# Tuning a minibinder against a TfoX N-terminal domain protein

The starting design is a helical minibinder of 80 residues that rests its first and fourth helices against a TfoX N-terminal domain-containing protein from Pseudomonadota. All structures and binding effects described here are computed, not measured.

Target sequence: MLLGPVVPRGMFGGWGFFLDGTMIALVAGEALYLKTDATTRPRFEAAGSEAFVYRSRKGPVAMSYWRAPAGSEADPGAMLPWAELAVAAARRAATRKASRQQR

Starting design: PSEIDEKMQEDMLEKMKSDPDFLEKLRKAGVIDSEDVEFARELVALVEAGKPVDEKKSDEFWDKLLGENGDAALDILGQQ

The predicted pose of the binder on its target:
């Protein structure tokens, strides 16, 4: 699936990347993280990726954004399959929310 | 690093200020409750005025929003 027009926004001291108003990726600490959900997260885990962590006062908390796997940064072709998983996860989240309370 | 965490909080505060529906979206999604909404509005006002905030209550709020419910909070932030 072709990604379409991605809009970058400065956030978190880095960047958030939005497609159709939904965030699909973020850059923090010079690392790229991609949106995941329960459907796609096992693929990231199997590739040796790690979650973006918010450091709560009670300790670290893993979020749904996972680092782009090693090797994915080699070229755009290597990145594309992972970016497509991020778009799919973000669209599932957006679709689930939008469909809950419409008349 | 803690600098990134602080920038996340700053961006959330800016969204709370610039989008009057953002806090209610968080509440409807179950991310925060009504008391949290009232605290967040007060927090935004104090930060804007450069006045002291209750650090313990502020930490508890951020732990709930970004620590316990961070995925949902970021999804709602990203829904624009």
């Amino acid at each position: 699936m072709l990604l379409g027009p991605v809009v970058p926004r400065g956030m978190f001291g880095g960047w958030g990347f939005f497609l159709d108003g939904t965030m699909i990726a973020l850059v923090a600490g010079e690392a790229l993280y991609l949106k995941t959900d329960a459907t796609t997260r096992p693929r990231f885990e199997a590739a040796g990726s790690e979650a973006f962590v918010y450091r709560s006062r009670k300790g670290p908390v893993a979020m749904s954004y996972w680092r782009a796997p090693a090797g994915s940064e080699a070229d755009p072709g290597a990145m594309l399959p992972w970016a497509e998983l991020a778009v799919a996860a973000a669209r599932r989240a957006a679709t689930r929310k939008a469909s809950r309370q419409q008349r | 690093p803690s600098e990134i965490d602080e920038k996340m909080q700053e961006d959330m505060l800016e969204k709370m200020k610039s989008d009057p529906d953002f806090l209610e979206k968080l509440r409807k999604a179950g991310v925060i409750d009504s008391e949290d909404v009232e605290f967040a509005r007060e927090l935004v006002a104090l930060v804007e005025a450069g006045k002291p905030v209750d650090e313990k209550k502020s930490d508890e709020f951020w732990d709930k929003l970004l620590g316990e419910n961070g995925d949902a909070a970021l999804d709602i932030l990203g829904q624009q």

From helix 1, the binder's I4, M8 and D11 meet a largely hydrophobic surface formed by the target's F12, F52, Y54 and M63. Helix 4 brings L66, L74 and L77 to the same region, while its acidic side chains pair with the target's K35, R57 and K58. Each new design is compared with the current lead, the best sequence up to that point, and every substitution is in the binder.

## D5T

D5, in helix 1, lies against the target's Y54. With threonine in its place, the design ranks about the same and is set aside. T5 keeps that contact and hydrogen bonds to the backbone of target R55, while binder I4 loses touch with target A28, so gain and loss may cancel.

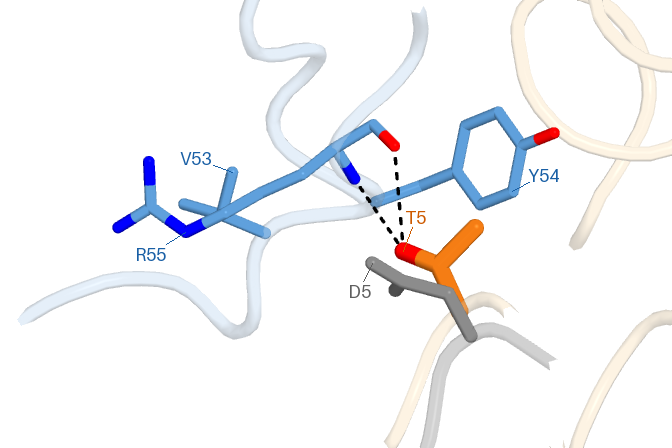
D5T beside target V53, Y54 and R55, with the old side chain in gray, the new one in orange and target residues in blue. The close-ups each come from a single predicted structure, whose polar contacts are dashed; the text follows the consensus of the predictions, so the two can differ.

## L66K and Q80E

L66 in helix 4 rests on the target's Y54, and the terminal Q80 grazes its G21. Predicted affinity falls with this pair, and neither is kept. K66 reaches target Y54, V61 and the R55 backbone, E80 forms a salt bridge with target R9, and binder D71 loosens its hold on target S64. Placing a charge at a hydrophobic contact may be costly, but the two effects cannot be separated.

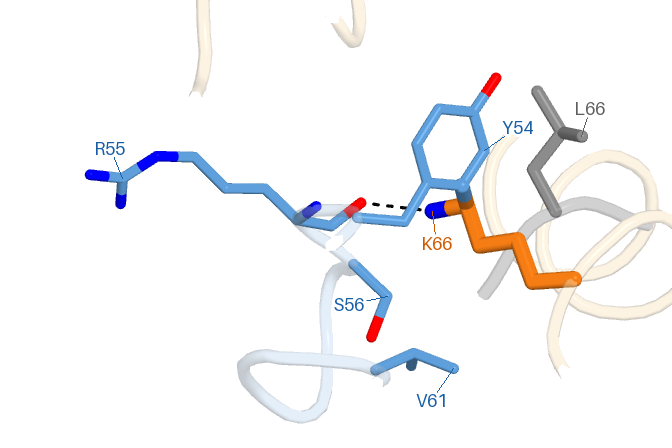
L66K with target Y54, R55, S56 and V61.

## P1M

The binder's first residue, a proline, only brushes the target's R55. Methionine leaves the ranking essentially unchanged, so the current lead stands. M1 finds no lasting contact, which probably explains the lack of effect.

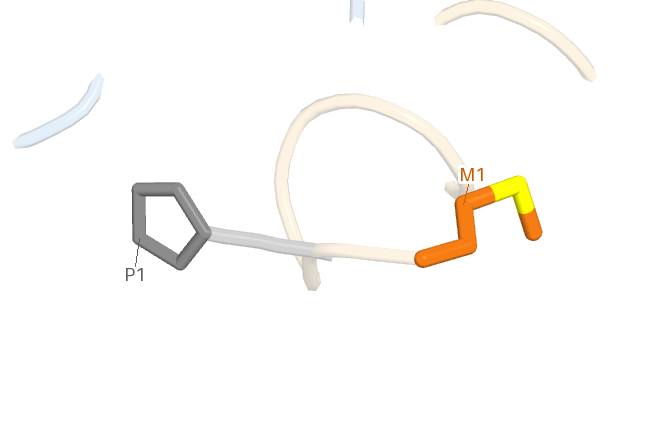
P1M, with the old binder overlaid on the new pose and no target residue near enough to draw.

## D63W

D63 in helix 4 holds the target's R57 through a salt bridge and a hydrogen bond to its backbone. The tryptophan design ranks about level and is not adopted. W63 lies against target K58 and V61 instead, and binder E55 takes up a salt bridge with R57, suggesting an even trade.

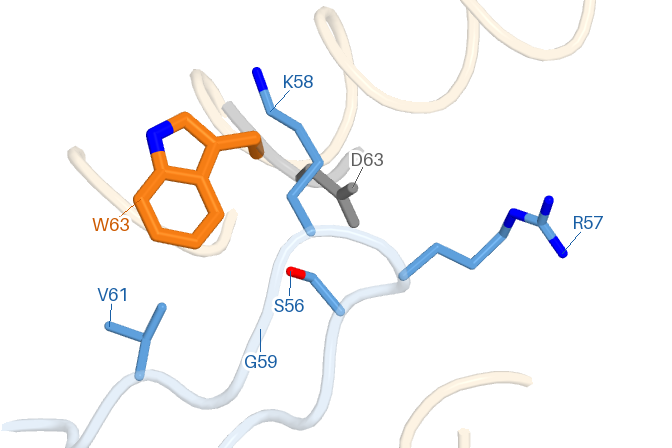
D63W beside target S56, R57, K58 and V61.

## E60Q

E60, also in helix 4, makes glancing contact with the target's R57. Predicted affinity holds steady with glutamine, and the current lead keeps E60. Q60 has no stable partner on the target, so this charge seems to contribute little.

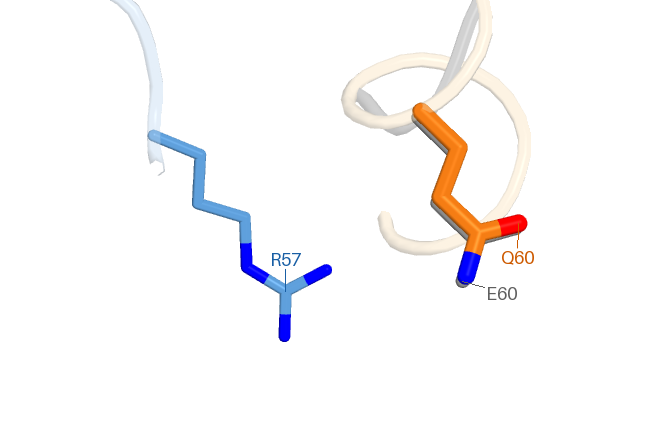
E60Q near target R57.

## M8E

M8 extends from helix 1 into the cluster of target F12, F52, Y54 and M63. The glutamate design ranks far worse and is dropped. It cannot be placed reliably on the target, so its contacts are unknown. A likely cause is the cost of stripping water from a carboxylate to bury it among hydrophobic side chains.

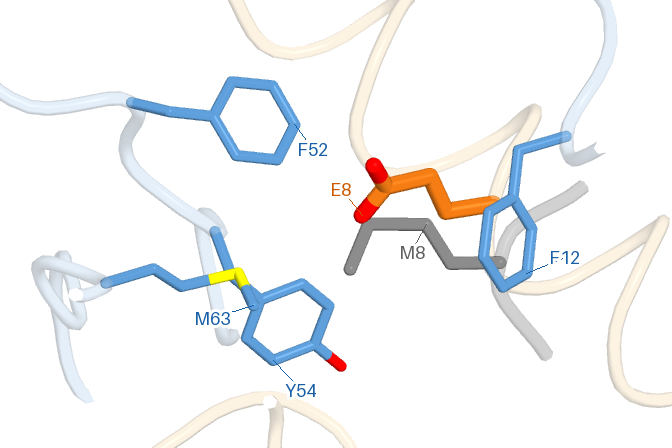
M8E with target F12, F52, Y54 and M63.

## L74F

L74 in helix 4 sits among the target's F12, M63 and Y65. Predicted affinity rises with phenylalanine, and this design becomes the current lead. F74 keeps those neighbors and also reaches target M23 and F52, probably filling the hydrophobic hollow more completely. Elsewhere, binder D63 gains contact with target S56, and binder D75 with target T22.

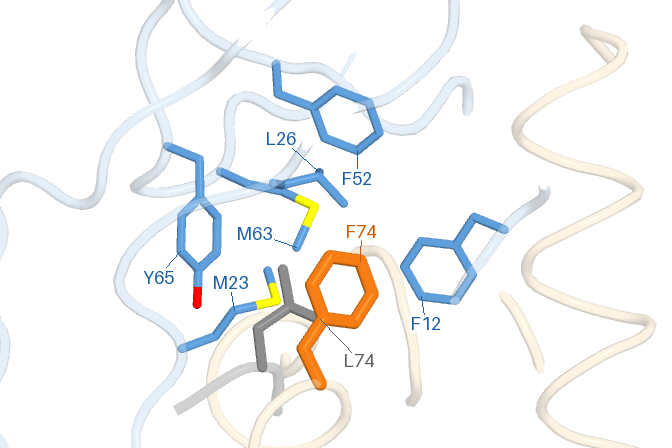
L74F among target F12, M23, F52, M63 and Y65.

## D11I

D11 in helix 1 leans on the target's F12 and hydrogen bonds to its backbone. With isoleucine, predicted affinity falls sharply, so D11 stays. No dependable binding arrangement emerges. Isoleucine's side chain cannot make that hydrogen bond, which may be what positions the helix against the target loop.

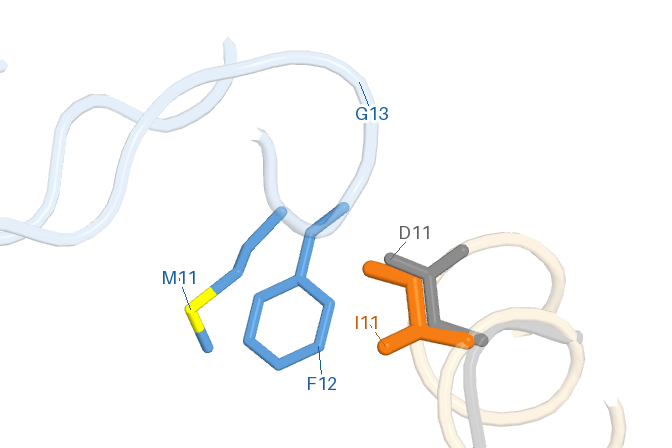
D11I overlaid on the earlier design's pose, beside target M11, F12 and G13.

## D75L

In the current lead, D75 in helix 4 touches the target's T22 and hydrogen bonds to the backbone of its M23. Leucine ranks far worse and is discarded. The modelled complex is too uncertain to show new contacts, but leaving that backbone without a polar partner is a plausible cause.

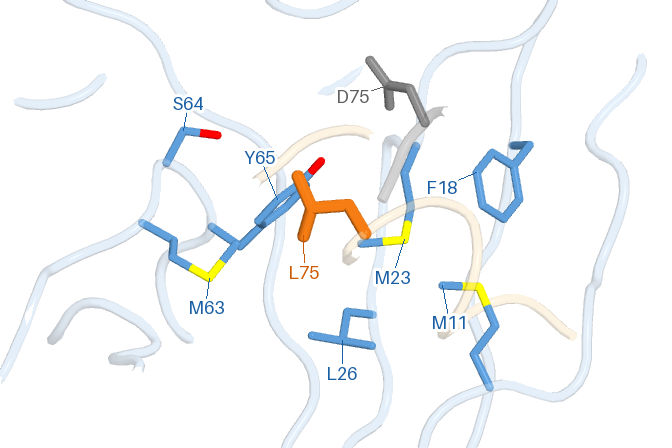
D75L overlaid on the earlier design's pose, with target M11, F18, M23 and Y65.

## D5T with F74 in place

Binder D5 now contacts target Y54 and hydrogen bonds to the backbone of target R55. Threonine again makes no appreciable difference to the ranking and is left out. T5 retains only the Y54 contact, and hydrogen bonds from binder Q9 to target Y54 and from binder D71 to the target's S64 backbone disappear. D71 gains contact with target Y65, perhaps compensating.

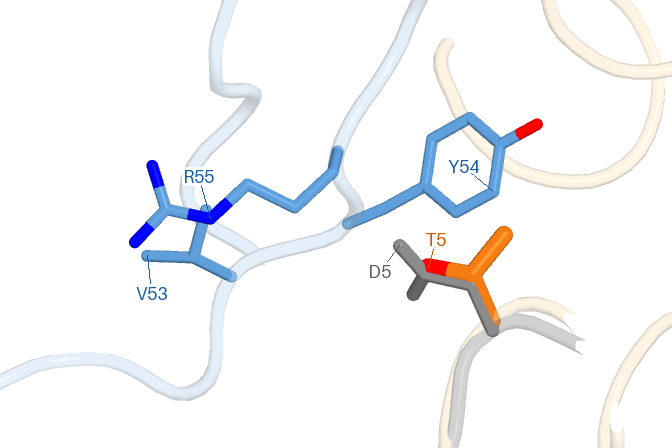
D5T with target V53, Y54 and R55.

## F74I

Binder F74 is surrounded by target F12, M23, F52, M63 and Y65. Isoleucine ranks about the same, so F74 remains. I74 touches just F12, M23 and M63, while binder M8 gains contact with M63. An aromatic ring therefore seems unnecessary. Both phenylalanine and isoleucine reach M23, which the original leucine does not, and that may matter more than size.

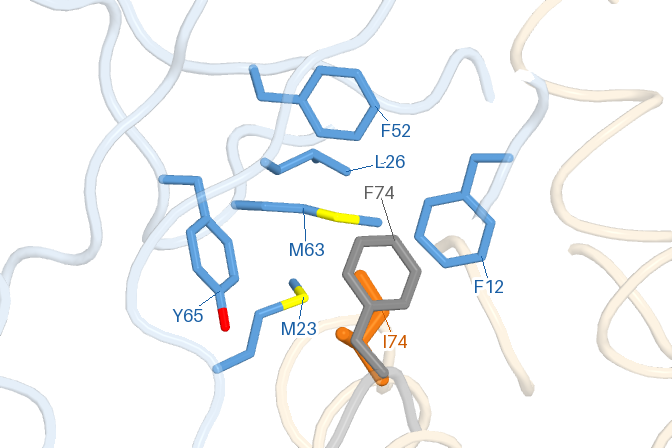
F74I among target F12, M23, F52, M63 and Y65.

## Q79H

Q79, in the binder's tail, skims the target's G21 and K97. Predicted affinity falls with histidine, and the substitution is rejected. H79 actually gains hydrogen bonds to K97 and the G21 backbone, so the contacts do not explain the decline.

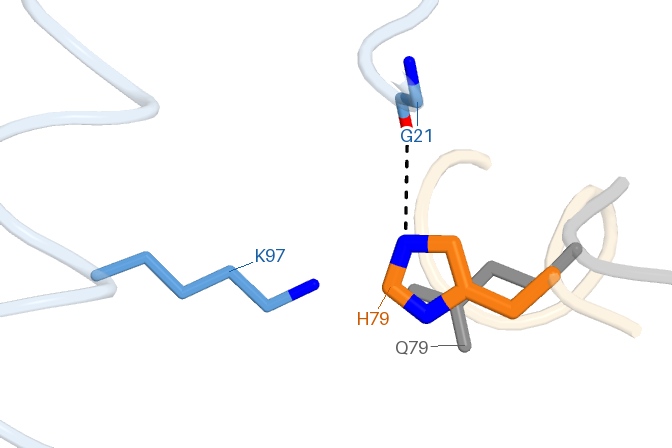
Q79H beside target G21 and K97.

## D75G

This substitution removes the binder side chain that meets target T22 and bonds to the M23 backbone. The design ranks far worse, and D75 is retained. G75 hardly reaches target G21, and the backbone of binder G78 loses its hydrogen bond to target R9. Glycine may loosen the helix, but leucine's similar result points to the loss of aspartate's polar contact as the shared cause.

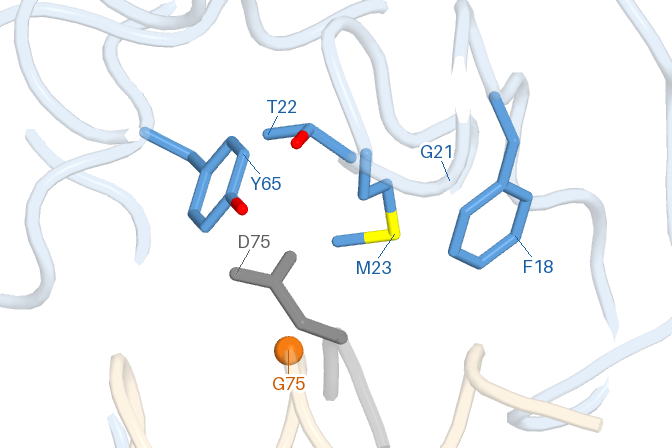
D75G with target F18, G21, T22, M23 and Y65.

## L66F

Binder L66 lies against the target's Y54. Phenylalanine leaves predicted affinity about where it is, and leucine stays. F66 meets the same tyrosine and nothing more, so the extra bulk apparently adds little. Binder D71 also trades its hydrogen bonds to target S64 for contact with target Y65.

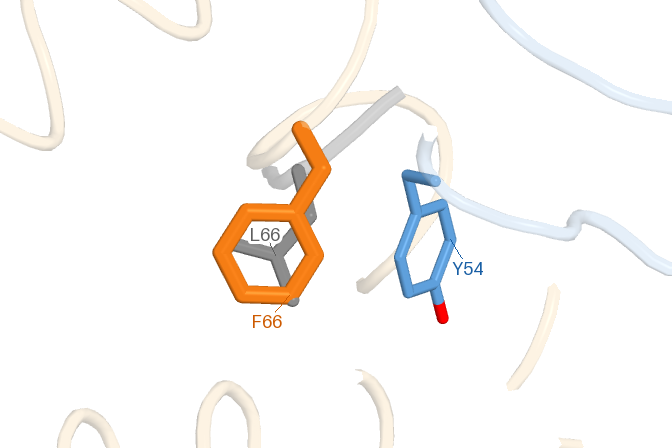
L66F next to target Y54.

## A72E

A72 in helix 4 has no consistent contact with the target. The glutamate design ranks better and takes over as the current lead, carrying F74 with it. E72 forms salt bridges with target K97 and R100, and binder Q80 settles against target R9. The longer, acidic side chain probably helps by reaching positive charges that alanine leaves unused.

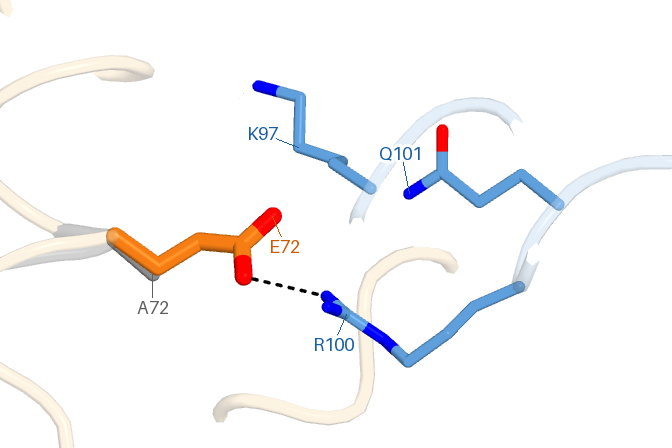
A72E with target K97, R100 and Q101.

## P1M and D63F

Binder P1 has no regular partner in the current lead, while D63 hydrogen bonds to the target's S56 and R57 backbone. Predicted affinity rises, and both substitutions join F74 and E72 in the current lead. M1 rests on target R57, and F63 covers target K58 and V61, so added nonpolar contact around this loop may be responsible. Neither can take the credit alone: P1M is neutral in the starting design, as is D63W, whose contacts resemble those of F63.

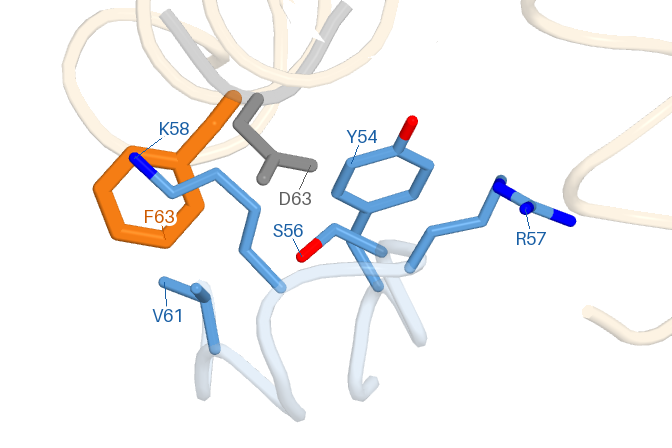
D63F beside target Y54, S56, R57, K58 and V61.

## D59W and D71M

Both aspartates sit in helix 4. D59 forms a salt bridge with target R57 and touches K58, while D71 pairs with target K35, hydrogen bonds to S64 and touches Y65. Predicted affinity falls steeply, and neither substitution is carried forward. The design has no trustworthy placement on the target. Lost charge pairing is a reasonable explanation, though either change could account for most of the drop.

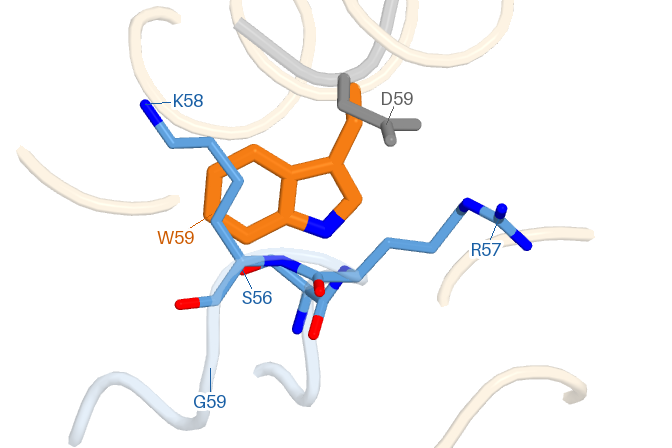
D59W overlaid on the earlier design's pose, near target S56, R57, K58 and G59.

## S34D

S34 lies in helix 3 and does not steadily engage the target. With aspartate the design ranks much the same, leaving the current lead unchanged. D34 finds no partner either, so the added charge presumably has nothing to act on.

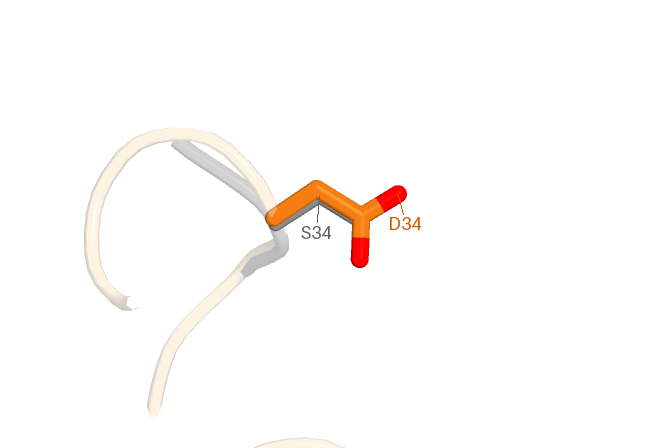
S34D, with no target residue close enough to be shown.

## The final design

The best design overall carries P1M, D63F, A72E and L74F. It ranks far better than the start, and its interface is predicted with confidence.

Final sequence: MSEIDEKMQEDMLEKMKSDPDFLEKLRKAGVIDSEDVEFARELVALVEAGKPVDEKKSDEFWFKLLGENGDEAFDILGQQ

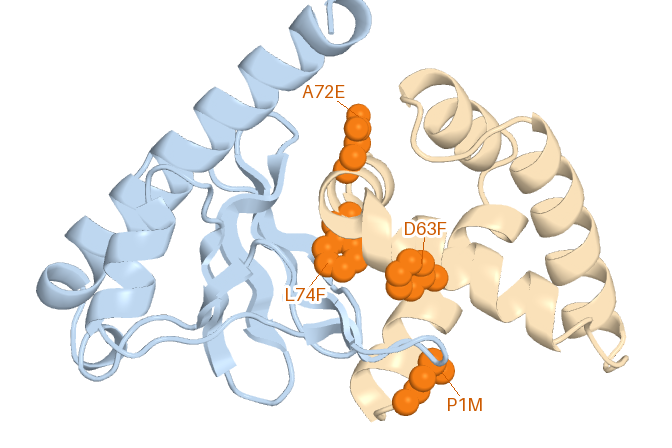
The whole final complex, with the target in pale blue, the binder in pale orange and side chains that differ from the start as orange spheres.

## What this target wants from a binder

The predictions favor a hydrophobic center against the target's F12, M23, F52, Y54 and M63. Binder M8 and position 74 supply it, supported by I4, L66 and L77. Phenylalanine and isoleucine serve about equally at 74, as do leucine and phenylalanine at 66. A charge is best avoided at 8, and possibly at 66.

Beside that center, the predictions favor aspartates at binder positions 11 and 75, where they bond to the target's backbone. Every replacement tried there sharply lowers predicted affinity, so a hydrophobic neighborhood is no reason to remove a well-paired polar group. D59 and D71 also look worth keeping, although they are only replaced together.

At the rim, the favored choices are glutamate at 72, facing the target's K97 and R100, and methionine at 1 combined with phenylalanine at 63, against its R57, K58 and V61. The charge changes at binder positions 34 and 60 offer no predicted gain, and histidine at 79 is disfavored despite its extra hydrogen bonds.